A minibinder against the nickel metallochaperone HypA

The surface covered by the binder in this study consisted of a helix near the target's N-terminus, a neighbouring β-strand and the residues bordering them. The target was HypA from Hyphomicrobiales, a nickel metallochaperone involved in hydrogenase maturation.

Target sequence: MHEASIAMSILRIAVTAMEDQHDAEVDLIRISIGKLKAIEPELLVHSFSALSKGTVCEKARLDYREIPVTVRCRSCEAISEIQRFRFHCAECRGTDLEILTGRELRVEKILAMPVQTRGLSKHVCGSC

Starting minibinder, 87 residues: QPPRYREIGLVSIEEERDGRTYTYQVGLRRNPDDPPLVLVVRHDPDSRGPIEIEASDVDDMRRAARENPFARRILRIALLLIELFLQ

Predicted complex (target, then binder):
């Protein structure tokens, strides 16, 4: 499954980044995904949550941002955003287009936090 | 003229310890005709400015990784970024 494969790759990157961080866990992973990847955000987040159990990413939030498809028309040099995968120049209606954005798959940020003590009397109150 | 390199992968890692933020970036850049470049920037906020480690390709990074545990971790992240882009 496409989203599960991407979630696994993101997880492997985050776990590798944390290899020698013995007292920390991942709090946030920020990613940017181009619209041409055609990813369902809820399925990606769900897949990541399931795959991350038992890892340093078990409690991590996955922060997803979508990148629009933009193109340069080779005929008239206009730059435009493609809507609903309709690949025509907004100015001249030509179809000879160079894709500028929309293919990205990037891990923008991995934020690690110290592992909290798990004593029986400990109250965990982040922002309470 | 714009640079011929295109960024094909980036990981920025921030770690908070003792109220301080430690940051490093592992990036891959590609010229269509050249092997991918590995670019590493590390920022230590305490007493050292940014430390930049640059390798021209994966083979150069393998050589650096033989004697440097940090370079070994960076190499593994770089290889995973390549795998991610190939999907």
């Amino acid at each position: 499954m496409h989203e599960a494969s991407i979630a696994m790759s993101i997880l492997r990157i985050a776990v590798t980044a944390m290899e020698d961080q013995h007292d920390a866990e991942v709090d946030l992973i920020r990613i940017s995904i181009g619209k041409l990847k055609a990813i369902e955000p809820e399925l990606l987040v769900h897949s990541f949550s399931a795959l991350s159990k038992g890892t340093v990413c078990e409690k991590a939030r996955l922060d997803y941002r979508e990148i629009p498809v933009t193109v340069r028309c080779r005929s008239c040099e206009a730059i435009s955003e493609i809507q609903r995968f309709r690949f025509h120049c907004a100015e001249c209606r030509g179809t000879d287009l160079e894709i500028l954005t929309g293919r990205e798959l990037r891990v923008e940020k991995i934020l690690a936090m110290p592992v909290q003590t798990r004593g029986l009397s400990k109250h965990v109150c982040g922002s309470c | 003229q714009p640079p011929r390199y295109r960024e094909i992968g980036l990981v920025s890692i921030e770690e908070e310890r003792d109220g301080r933020t430690y940051t490093y970036q592992v990036g891959l850049r590609r010229n269509p005709d050249d092997p991918p470049l590995v670019l590493v920037v590390r920022h230590d906020p305490d007493s050292r400015g940014p430390i930049e480690i640059e390798a021209s390709d994966v083979d150069d990074m393998r050589r650096a990784a033989r004697e440097n545990p940090f370079a070994r971790r960076i190499l593994r992240i770089a290889l995973l970024l390549i795998e991610l882009f190939l999907q």

All structures and effects described here were computed, and none was confirmed by experiment. Each variant was made from, and compared with, the best design so far, called the reference.

The first variant combined E14D in the binder's second strand with R73N in its second helix, and predicted binding decreased. The edits shortened an acid and removed a positive charge. Neither this variant nor the start could be placed reliably on HypA, so no contact explained the loss.

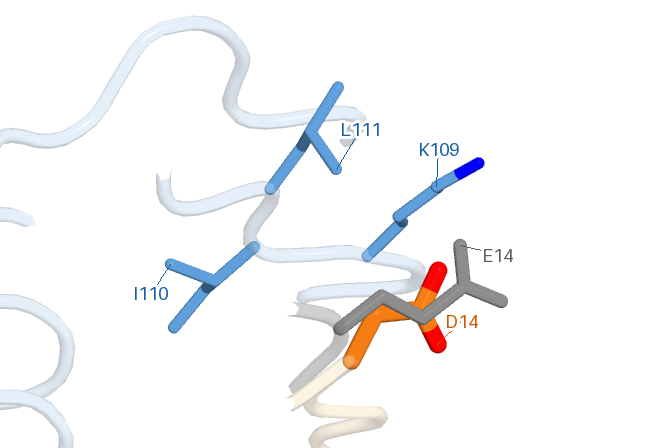
Binder edit E14D is shown by target K109, I110 and L111, with the old side chain gray, the new one orange and target residues blue. Throughout, dashed lines are the polar contacts of just the one model drawn; a bond that most other predictions lack is treated as absent in the text.

L10A in a loop, E16V in the second strand and I77Q in the second helix together weakened predicted binding. Two large hydrophobic side chains and an acid were replaced, but the binder's position remained uncertain and the cause unknown.

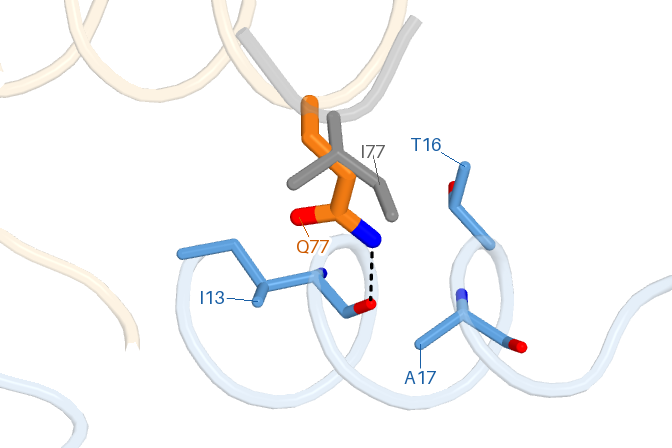
Binder edit I77Q is shown with target I13, T16 and A17.

There was reason to expect that R17L in the second strand, with Q87E at the C-terminus, would make binding weaker. Both edits made the binder more negative, although without a dependable model of the complex the loss could not be traced to charge.

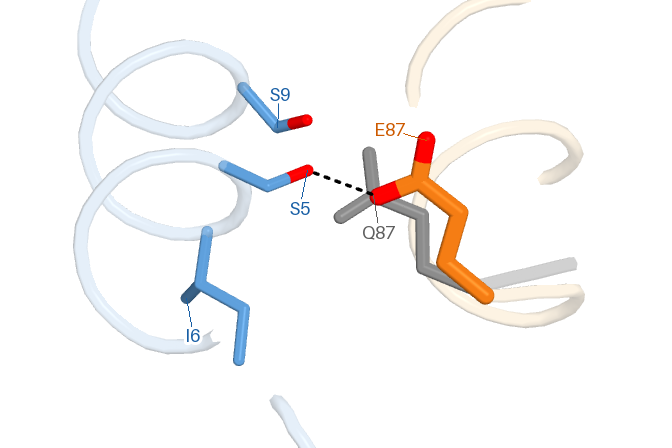
Binder edit Q87E is shown with target S5, I6 and S9.

The loop edit L10F was evaluated with R76K and L80V in the second helix, and the predicted effect was about neutral. Each changed side-chain shape while preserving charge or hydrophobic character. No clear binding mode emerged, and the edits were not kept.

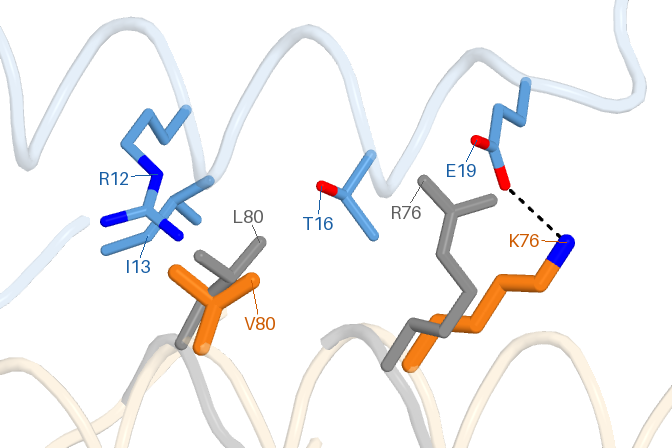
Binder edits L80V and R76K are shown with target R12, I13, T16 and E19.

Next came V11D and Y24F, in the second and third strands, which left predicted binding about the same. Adding a carboxylate and removing a ring hydroxyl did not settle the binder's placement, and the start remained the reference.

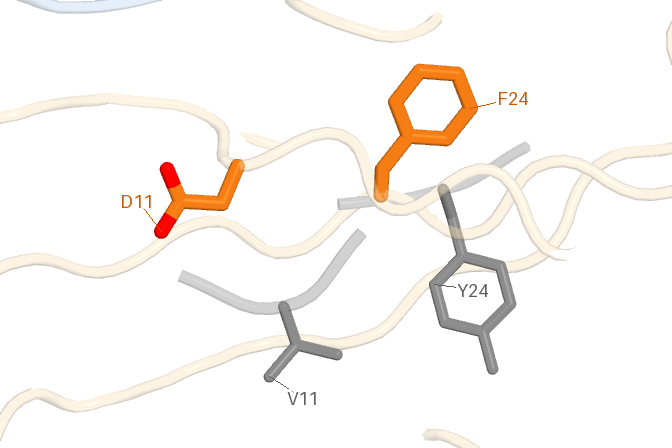
Binder edits V11D and Y24F are shown with the old binder laid onto the new pose and no target residue close enough to draw.

Against HypA, I8E in the first strand, E15V in the second and F85A in the second helix made for a far better predicted binder. The complex now had a defined arrangement. Binder V15 rested against target Q21 and A112, binder A85 only grazed target K37 and L105, and binder E8 made no consistent contact. Valine favors strands and plausibly suited the methyl group of target A112 better than glutamate had, but no edit was tested alone. All three passed into the new reference.

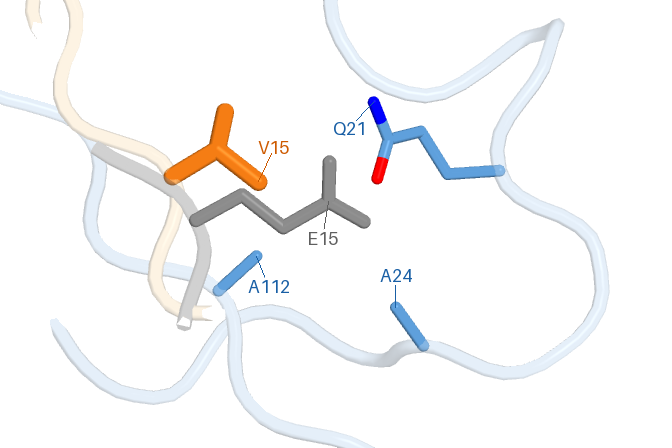
Binder edit E15V is shown with target Q21, A24 and A112.

With V15A in the second strand and I77V in the second helix, predicted binding decreased. Alanine scarcely reached target Q21 and A112, whereas binder V77 still met target T16 and A17, as isoleucine had. Lost packing at binder position 15 was the more visible explanation, though either truncation could have contributed.

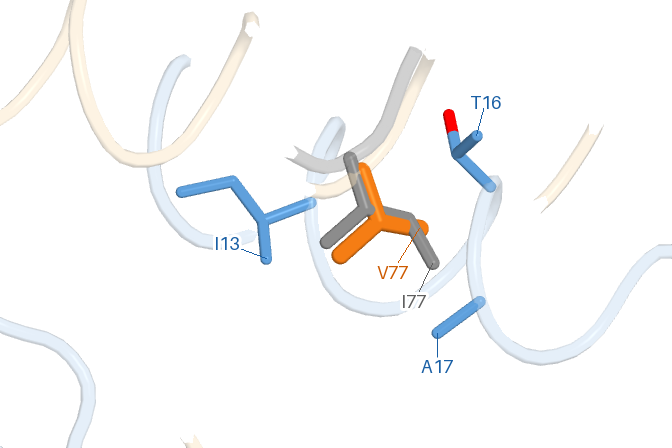
Binder edit I77V is shown with target I13, T16 and A17.

L84E, in the second helix, greatly weakened predicted binding. The leucine had nestled among target I10, I13, L105 and R106, and with glutamate the binder could no longer be placed reliably. This largely hydrophobic pocket probably could not repay the cost of stripping water from a carboxylate.

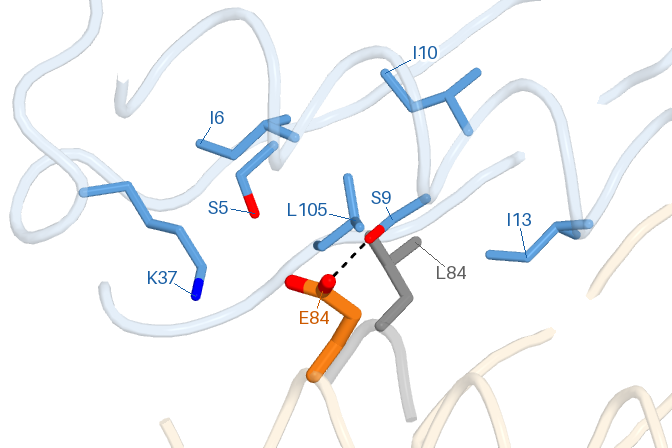
Binder edit L84E is shown with target residues including S9, I10, I13 and L105.

The second-strand edits E14D, E16K and R17A were together expected to make binding weaker. Binder D14 kept the salt bridge to target K109, binder K16 kept the backbone hydrogen bond to target A112, and binder position 17 remained marginal. Elsewhere, binder V11 gained packing against target K109, but binder L80 lost its packing and E83 its salt bridge with target R12. Changes in the strand may thus have disturbed the seating of the helix.

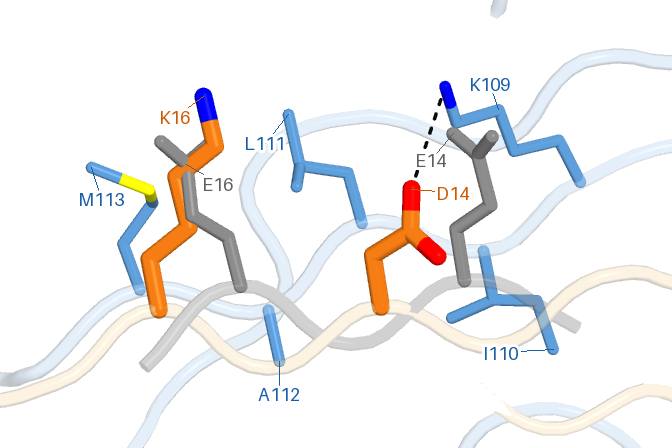
Binder edits E14D and E16K are shown with target residues K109 through M113.

L84N in the second helix was evaluated with the terminal edit Q87R, and the prediction was strongly unfavorable. In the reference, binder L84 had filled the hydrophobic pocket and binder Q87 had hydrogen-bonded to target S5 and S9. The variant had no trustworthy placement. A small amide was probably a poor substitute for leucine, although the arginine could have added to the loss.

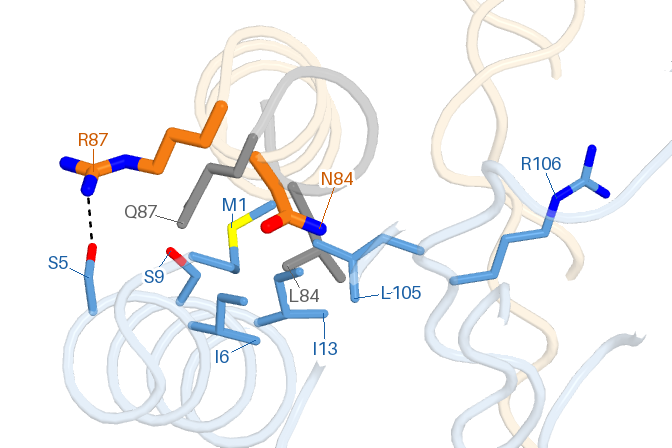
Binder edits L84N and Q87R are shown with target residues including S5, S9, I13 and L105.

Another variant paired L84N with S12V in the second strand, which greatly worsened predicted binding. Where serine had only brushed the target, binder V12 formed backbone hydrogen bonds with target E108 and I110. Binder N84 hydrogen-bonded to target S9 and still touched L105, but gave up packing against target I10, I13 and R106. Contacts of binder E14 with target L111 and binder Q87 with target S5 also disappeared. The new hydrogen bonds apparently could not make up for a poorly filled pocket.

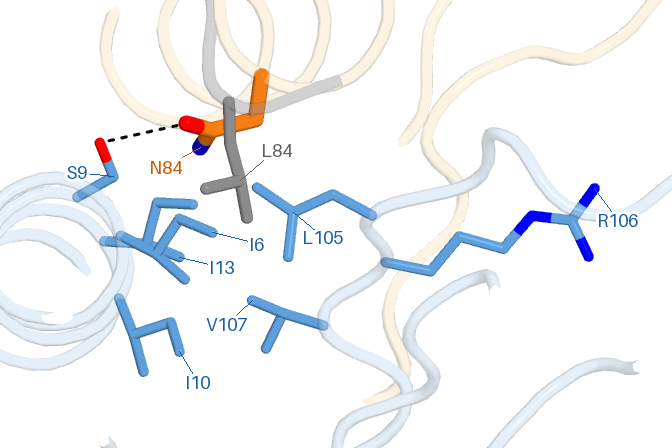
Binder edit L84N is shown with target residues including S9, I10, I13, L105 and R106.

Against HypA, Y24R in the third strand made for a better predicted binder. The tyrosine had made no lasting contact with the target, whereas arginine formed a salt bridge with target D20, in the loop just beyond the helix. Its length and positive charge probably explained the gain, and this variant became the reference.

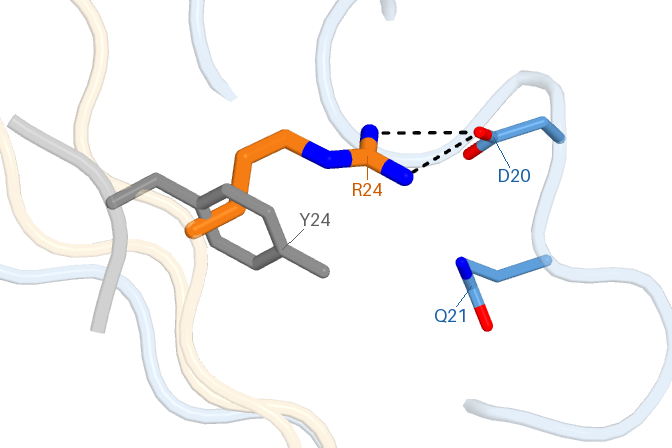
Binder edit Y24R is shown with target D20 and Q21.

For E16S, in the second strand, predicted binding decreased sharply. Serine retained both the backbone hydrogen bond to target A112 and the packing against target M113, and binder I13 even gained contact with target I110. The contacts did not explain so large a loss.

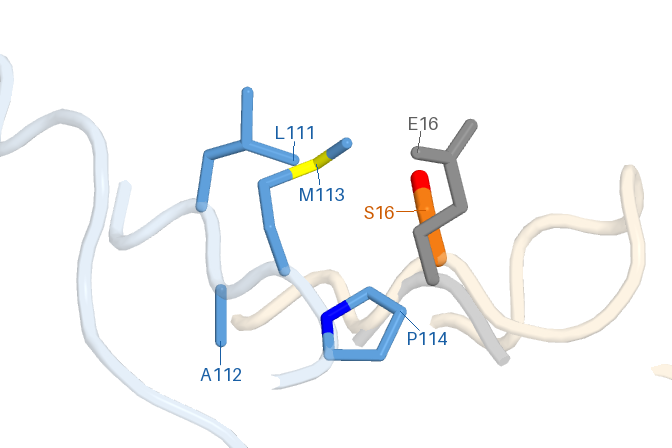
Binder edit E16S is shown with target L111, A112, M113 and P114.

R76Y and L84I, both in the second helix, greatly weakened predicted binding. Binder R76 had lain against target T16 and formed a salt bridge with target E19, while binder L84 had occupied its pocket. The variant's position on HypA was uncertain. Tyrosine could not supply the charge, and β-branched isoleucine may have fitted the pocket or the helix less well than leucine, but the two effects were not separated.

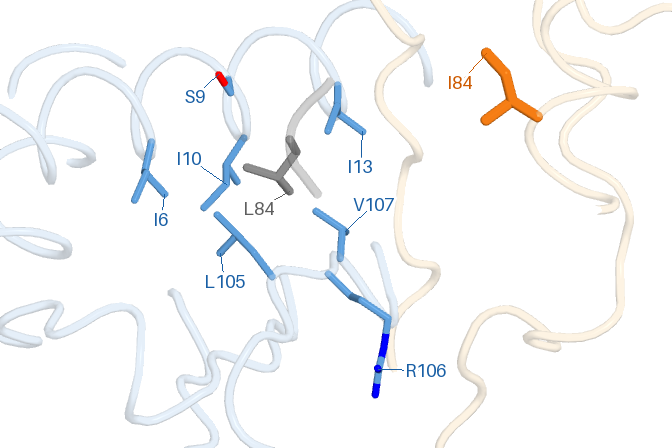
Binder edit L84I is shown with the variant laid onto the earlier design's pose, near target I10, I13, L105 and R106.

There was reason to expect that R73K with I77V, also in the second helix, would make binding weaker. Lysine preserved the salt bridge to target D20 and added a hydrogen bond to the backbone of target A17, while valine still met target T16 and A17. These contacts offered no clear cause. Both variants carrying I77V had fared worse, which suggested, without proving, that the missing methyl group mattered.

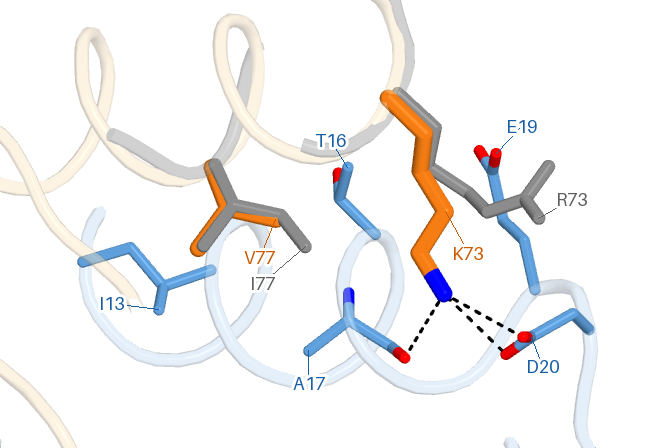
Binder edits R73K and I77V are shown with target I13, T16, A17, E19 and D20.

Next came L81A and A85R in the second helix, which together improved predicted binding. Binder L81 had packed against target I13 and V107, whereas alanine only skimmed that isoleucine. Binder R85, replacing an alanine that had hardly reached the target, lay against target R103 and hydrogen-bonded to its backbone. Its own backbone bonded to target K37, although the two positive charges came close. The new contacts may have outweighed the lost packing, or the smaller residue may have let the helix settle differently. Both edits were kept.

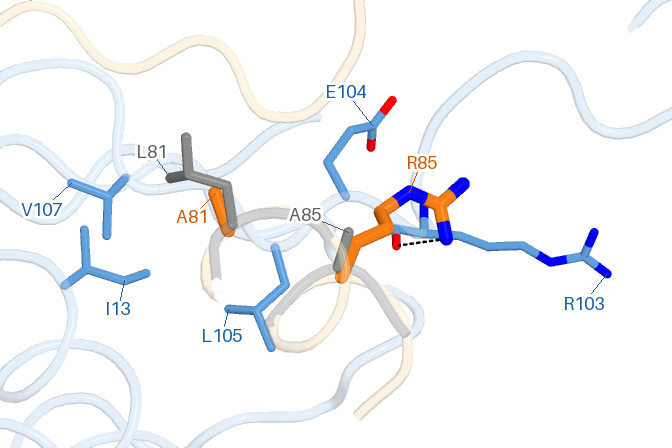
Binder edits A85R and L81A are shown with target I13, R103, E104, L105 and V107.

This variant was the best overall. It carried I8E, E15V, Y24R, L81A and F85R, had a confidently modelled interface, and was predicted to bind far better than the start.

Final sequence: QPPRYREEGLVSIEVERDGRTYTRQVGLRRNPDDPPLVLVVRHDPDSRGPIEIEASDVDDMRRAARENPFARRILRIALLAIELRLQ

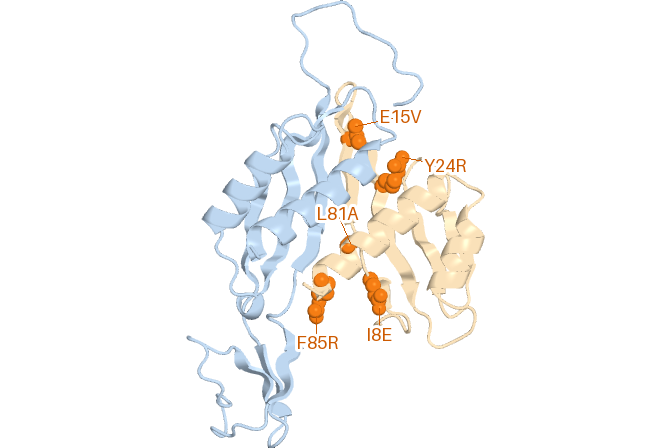
The whole final complex is shown with the target pale blue, the binder pale orange and side chains that differ from the start as orange spheres.

The predictions favored a binder that paired one strand with target E108, I110 and A112, through the backbone of binder positions 12, 14 and 16, and laid a helix along the target's helix. On the binder strand they favored valine at 15, against target Q21 and A112, and glutamate over serine at 16, while glutamate at 14 supplied a salt bridge to target K109. On the binder helix they favored leucine at 84, in the pocket of target I10, I13, L105 and R106, and less certainly isoleucine at 77.

Around this core, the preferred design placed binder arginines 24 and 73 by the acidic patch of target E19 and D20, binder R85, accompanied by A81, by target R103, and binder Q87 by target S5 and S9. The predictions argued most clearly against charged or polar side chains at binder position 84 and serine at 16. Combined edits also cautioned against isoleucine at 84, losing the arginine at 76, and trimming the side chains at 15 or 77.